# Reading a minibinder's interface with a DUF3027 protein

A proline sits in a loop of the target, a DUF3027 domain-containing protein from Actinomadura, offering its nonpolar ring beside a patch of strands. We follow a 65-residue minibinder as it is mutated against this site. Every structure and outcome here is computed, and none rests on a measurement.

Target: MSFAAPRHARTTADEPMPTGERRSFLNELDAAVRRHGGMSCGVVPREGSPVLLVINAEVPRRSVEVSADFVDRCWWFTWAESGATIGTVDDVDGVADVVGRAVGVQRWVRP

Starting binder: RRRLFDLRIIARYRNGGREEEVTFSAIARASASLFAPFARAIARYLREYLGRDLRLDFRFRAEEV

Structure prediction before any mutation:
Amino acid sequence: MSFAAPRHARTTADEPMPTGERRSFLNELDAAVRRHGGMSCGVVPREGSPVLLVINAEVPRRSVEVSADFVDRCWWFTWAESGATIGTVDDVDGVADVVGRAVGVQRWVRP
Amino acid sequence: RRRLFDLRIIARYRNGGREEEVTFSAIARASASLFAPFARAIARYLREYLGRDLRLDFRFRAEEV
């Protein structure tokens, strides 16, 4: 059992990928996306790993998928399709903002 | 004066022999008219990755905010 995985390079991609930590980061992003408004999201499987499926609440055909990947000793949110980084897991609200723009959310008032 | 709803769409499905559940929720101006398109989007995604014959059971709730 590991509680402090990201502080060191204790676990990388080679020995079993800690899906619990990945899921925890995606749950934090889920919460931030919900605060952003206009989006619906849920953690779903993609090829054996969890991702956050984010759907435009008013135009459900518009959606994106966000992964959390351990890259270069740091956790990042990434676009699941391309692997491109969005932002670190420490900037959850900034990532939620980018995700909202990507699915076409507009006119929602944020605090 | 705009009416807002807390929409919840709960999908249950089997993944590797286990029953799994995911909840999609949103605050939206529309209510029940969005459930079918939402359910279709979720089902299309899950069937792409877990199999075209995946059985899905959806539950829908909407509460005015």

The proline is target P60. Initially, the binder's first helix lays L34, P37 and F38 against it, while F24, on the binder's second strand, covers target L53 and I55. Mutations always refer to the binder, and target residues are labelled as such. Each step is compared with the incumbent, the best design so far.

## The helix and its neighbouring strands

Q: Suppose someone swaps in Y45L. Is that an upgrade for binding?

A: No, a predicted downgrade, so the starting design stays. On the helix, Y45 touches target V44, L53 and E65 and hydrogen-bonds to the backbone of target P45. Leucine reaches only target L53 and I55, probably because it is shorter, and has no hydroxyl for that bond.

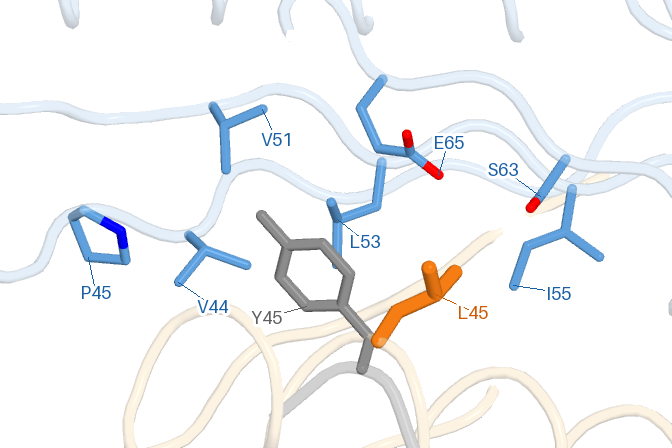
Y45L near target V44, P45, L53 and E65, with the old side chain gray, the new one orange and target residues blue. Only one of the repeated predictions is pictured each time, with dashes for its possible hydrogen bonds; the text follows the consensus of the predictions, so the two can differ.

Q: How would you summarise the binding consequence of N15H+S25V+Y49F?

A: Essentially unaltered predicted binding, and the incumbent stays. On the strands, H15 loses a faint touch on target P45, and V25 trades a hydrogen bond to target R34 for nonpolar contact. F49 still lies against target R46 and E47 but cannot hydrogen-bond, and Y45 loses its bond too. These polar links may be dispensable, or their loss may be offset.

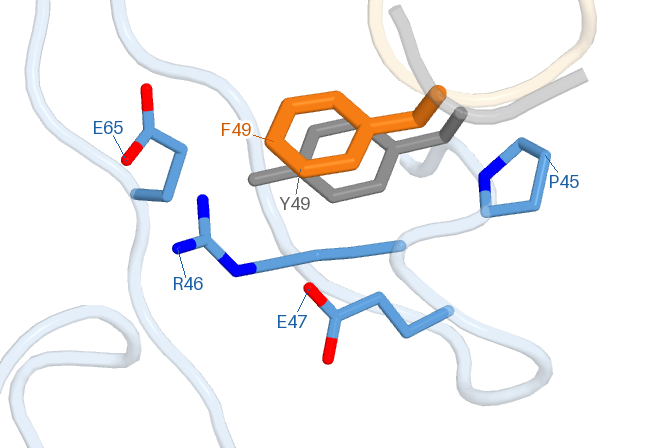
Y49F beside target R46 and E47.

Q: Does A26L+A28V+L50I reduce affinity for the target?

A: Yes, modelled affinity decreases, and we keep the incumbent. On the second strand, L26 adds target A57 to its contact with target S40, while V28 loses alanine's glancing contacts. I50 still meets target P45, but Y45's hydrogen bond disappears. Extra bulk may shift the fit, though no single mutation can be blamed.

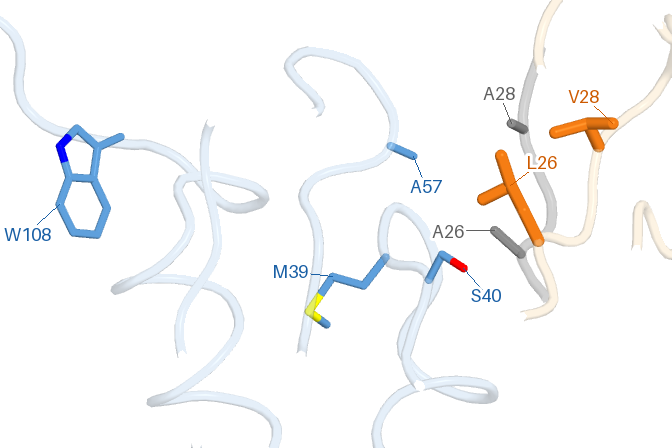
A26L+A28V near target S40, A57 and W108.

## Around the target's loop

Q: We are deciding which designs to keep, so should F38Y bind worse than the incumbent?

A: Yes, it is expected to bind worse and is set aside. F38 nestles among target S40, I55, A57 and P60. Tyrosine loses the proline, and both R29's salt bridge to target E58 and Y45's hydrogen bond vanish. The largely nonpolar pocket seems to accommodate a hydroxyl poorly.

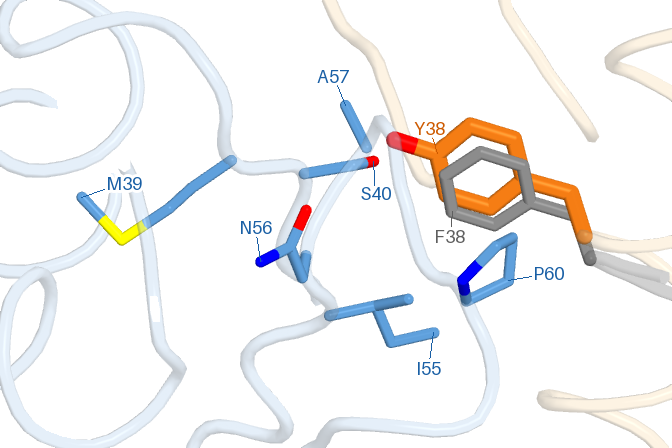
F38Y among target S40, I55, A57 and P60.

Q: What verdict would you give A41E?

A: Highly favourable: predicted binding rises sharply, making this the incumbent. From the helix, alanine only grazes target I55 and P60. Glutamate reaches both, plus target R61 and S63, and hydrogen-bonds to the serine. It appears to fill unused space with its carbon chain while finding a polar partner for its tip.

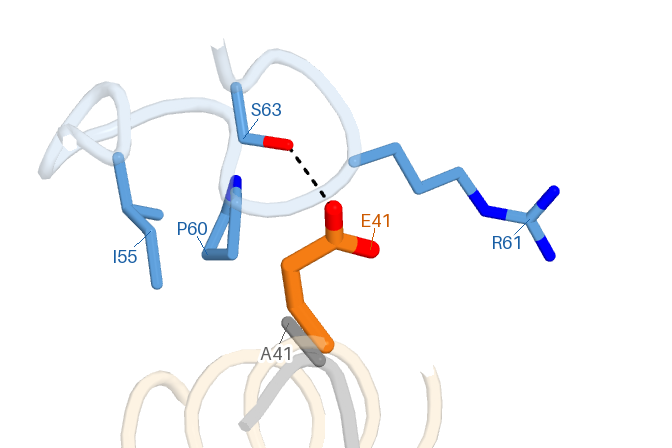
A41E with target I55, P60, R61 and S63.

Q: Briefly: L34K and binding?

A: It impairs predicted binding and is dropped. In this incumbent, L34 just brushes target A57, whereas lysine forms a salt bridge with target E58. The contacts do not explain the decline, although exposed salt bridges often add little because water competes for both charges.

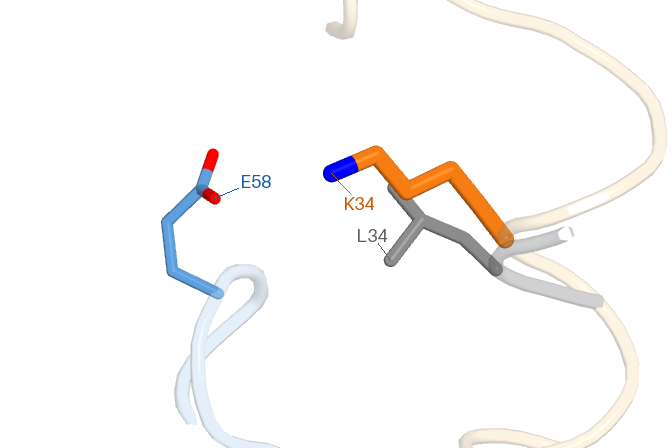
L34K near target E58, with the old binder laid onto the new pose.

## Along the helix face

Q: Suppose someone swaps in Y13T+A26G+Y45R. Is that an upgrade?

A: No, a severe predicted downgrade, and the incumbent stands. The binder cannot be placed reliably, so its new contacts are unknown. It gives up the ring of Y13 against target P45 and that of Y45 against target V44 and L53, while glycine may loosen the second strand. Any of these could contribute.

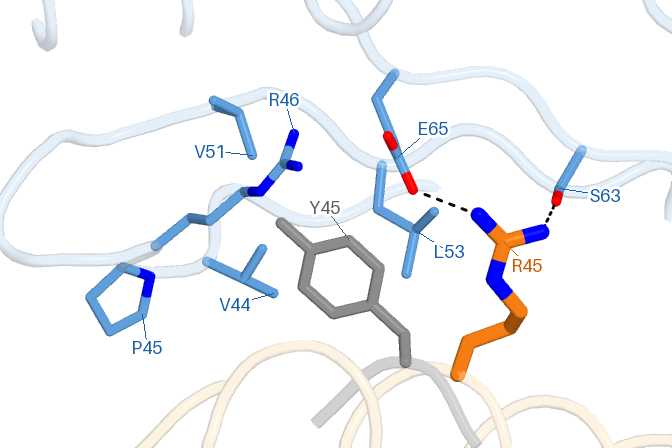
Y45R with target V44, P45, L53 and E65.

Q: How would you summarise Y45L now that E41 is present?

A: Reduced predicted binding, so tyrosine stays. Leucine retains only target L53. Y49 picks up target V44 and E65, but E41 loses target I55 and its hydrogen bond to target S63, and P37 leaves target P60. The disturbance seems to travel along the helix.

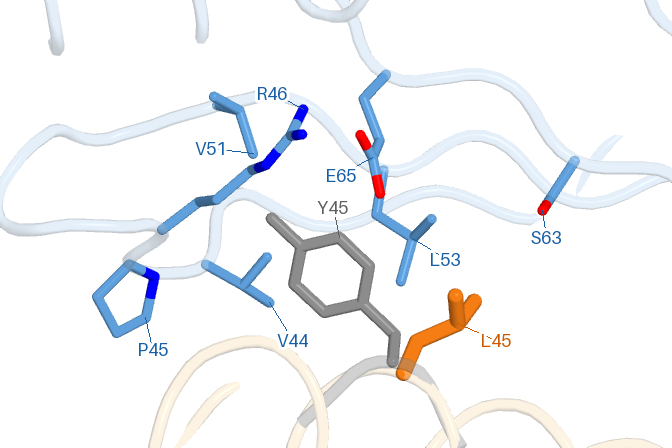
Y45L near target V44, L53, S63 and E65.

Q: Does R44H reduce affinity?

A: Yes, computed affinity falls steeply, and arginine is retained. R44 merely skims target S63, and histidine makes no lasting contact. Yet E41 loses contacts with target I55 and S63, and Y45 loses its hydrogen bond. Arginine may position these helix neighbours, perhaps by pairing with E41.

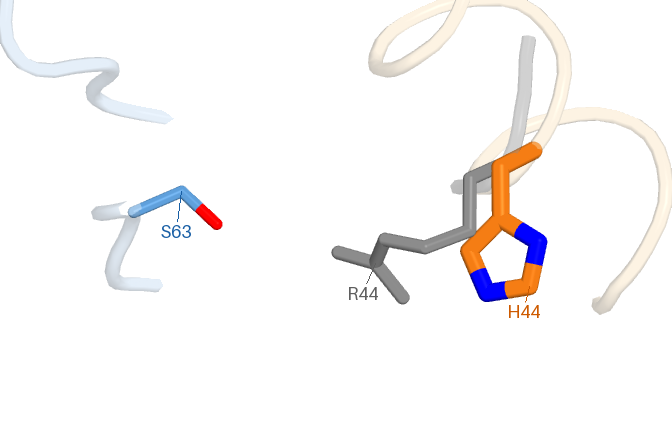
R44H near target S63.

Q: In deciding what to keep, should we expect P37D to bind worse?

A: No, it is predicted to bind better and becomes the incumbent. Both residues touch target P60, and L34 now rests there too. Replacing proline restores a backbone NH and may let the helix settle against the loop.

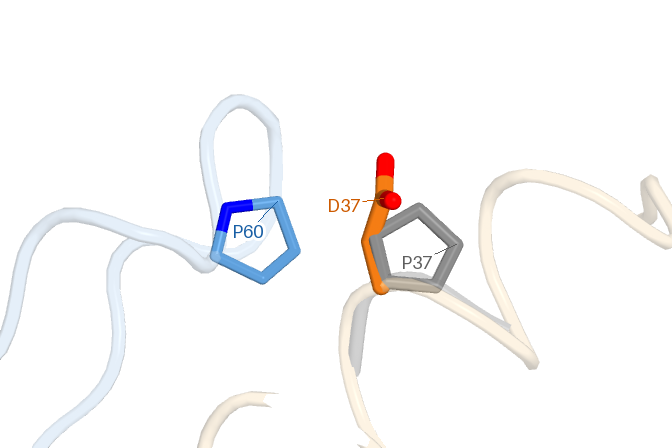
P37D beside target P60.

Q: What is your verdict on D37K+L46I+Y49F?

A: Strongly unfavourable: predicted binding plunges, so the incumbent holds. K37 still touches target P60, but I46 keeps only target V44, losing target P45. F49 lacks the hydrogen bond to target R46, and Y45's bond also goes. Reversing a charge near target R61 could hurt, as could a beta-branched residue in the helix, but this step cannot separate the causes.

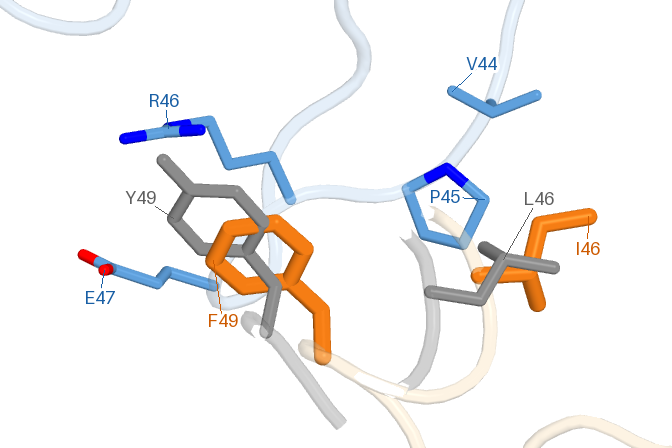
L46I+Y49F near target V44, P45, R46 and E47.

Q: Briefly: E19P+Y45L+Y49F and binding?

A: Impaired in the model, and none is carried forward. Strand position 19 has no lasting target contact either way. L45 keeps only target L53, F49 shifts toward target V44 and E65, and I42 gains target I55 as E41 loses it. This resembles Y45L alone, although the other mutations may contribute.

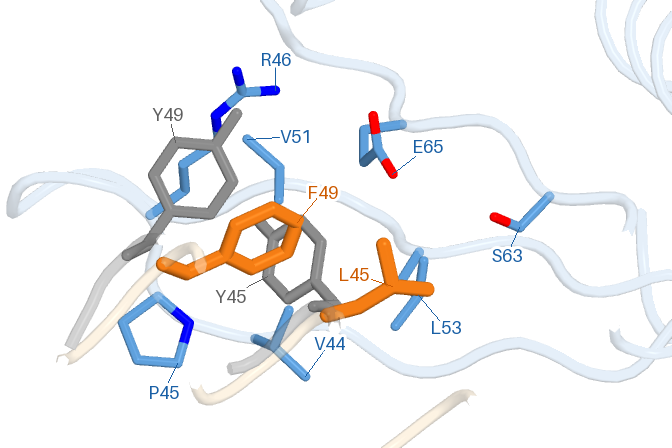
Y45L+Y49F near target V44, R46, L53 and E65.

## The edges of the interface

Q: Suppose someone swaps in A28F. Is that an upgrade?

A: No, a large predicted downgrade, so alanine remains. This strand position goes from no consistent contact to grazing target A57. Meanwhile, F24 loses target I55, and L34 and D37 lose target P60. The bulky ring plausibly pushes the binder out of its seat.

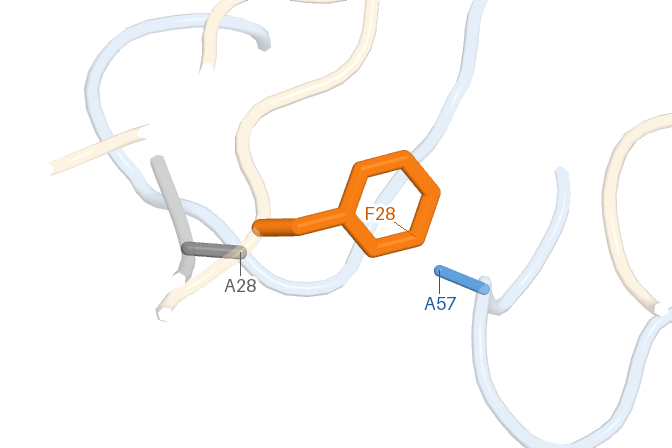
A28F near target A57, with the old binder laid onto the new pose.

Q: How would you summarise the consequence of Y49D?

A: Reduced predicted binding, leaving the incumbent in place. Aspartate still touches target R46 but exchanges the hydrogen bond there for one to the backbone of target E47, and L50 loses target P45. A short, charged side chain may cover this edge less well than a ring.

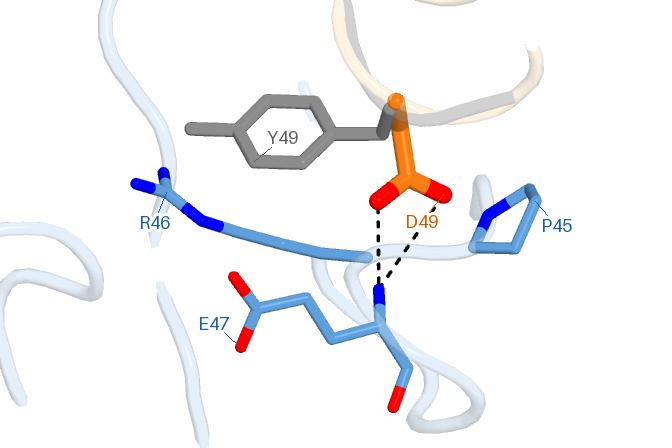
Y49D with target P45, R46 and E47.

Q: Does Y45L reduce affinity with both D37 and E41 present?

A: Yes, modelled affinity decreases, and tyrosine is kept. Leucine again holds only target L53. Y49 moves onto target V44 and E65, apparently without making up for the missing ring or for E41's lost contacts with target I55 and S63.

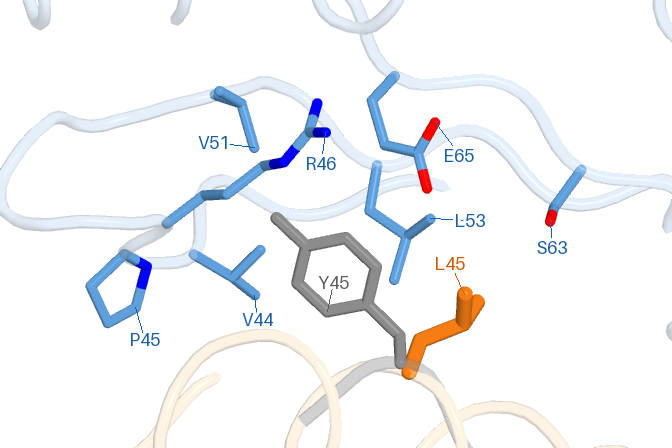
Y45L beside target V44, L53, S63 and E65.

Q: As we choose what to keep, should S25V+Y49H+V65R bind worse than the incumbent?

A: No, it is expected to bind better, and all three are adopted. V25 keeps the backbone hydrogen bond to target S40 but loses the bond to target R34. H49 lies against target R46 without hydrogen-bonding, and position 65, at the chain's end, has no persistent target contact before or after. The contacts do not explain the gain, and no mutation can take sole credit.

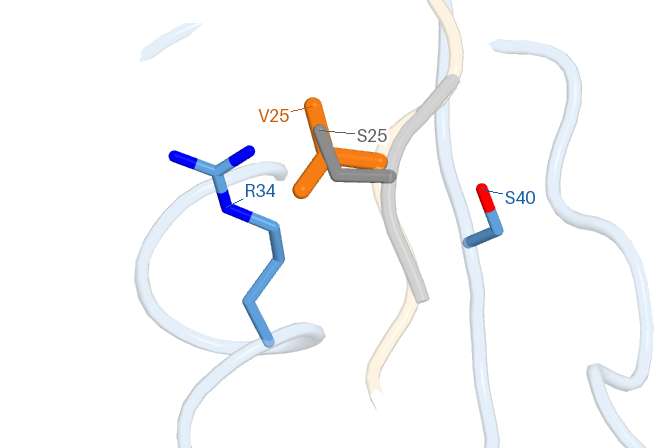
S25V near target R34 and S40.

## What the target wants

The best design carries S25V+P37D+A41E+Y49H+V65R. It has a confidently modelled interface and is predicted to bind far better than the start.

Final binder: RRRLFDLRIIARYRNGGREEEVTFVAIARASASLFADFAREIARYLREHLGRDLRLDFRFRAEER

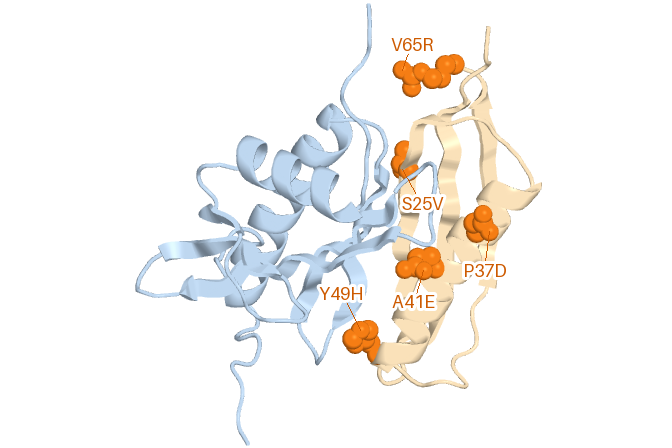
The final complex, with the target pale blue, the binder pale orange and side chains that differ from the start as orange spheres.

The predictions favour a helix carrying phenylalanine at 38 against target I55 and P60, glutamate at 41 reaching target S63, and tyrosine at 45 spanning target V44, L53 and E65. They also favour aspartate over proline at 37, leucine at 34, and arginine at 44 despite its scant contact. Position 49 appears to accept several rings beside target R46.

Other contacts persist without being tested individually. F24 covers target L53 and I55, position 25 hydrogen-bonds to target S40 through its backbone, R29 pairs with target E58, and Y13, L46 and L50 surround target V44 and P45.

The predictions argue against bulk at 28, lysine at 34, a hydroxyl on the ring at 38, histidine at 44, leucine at 45 and aspartate at 49.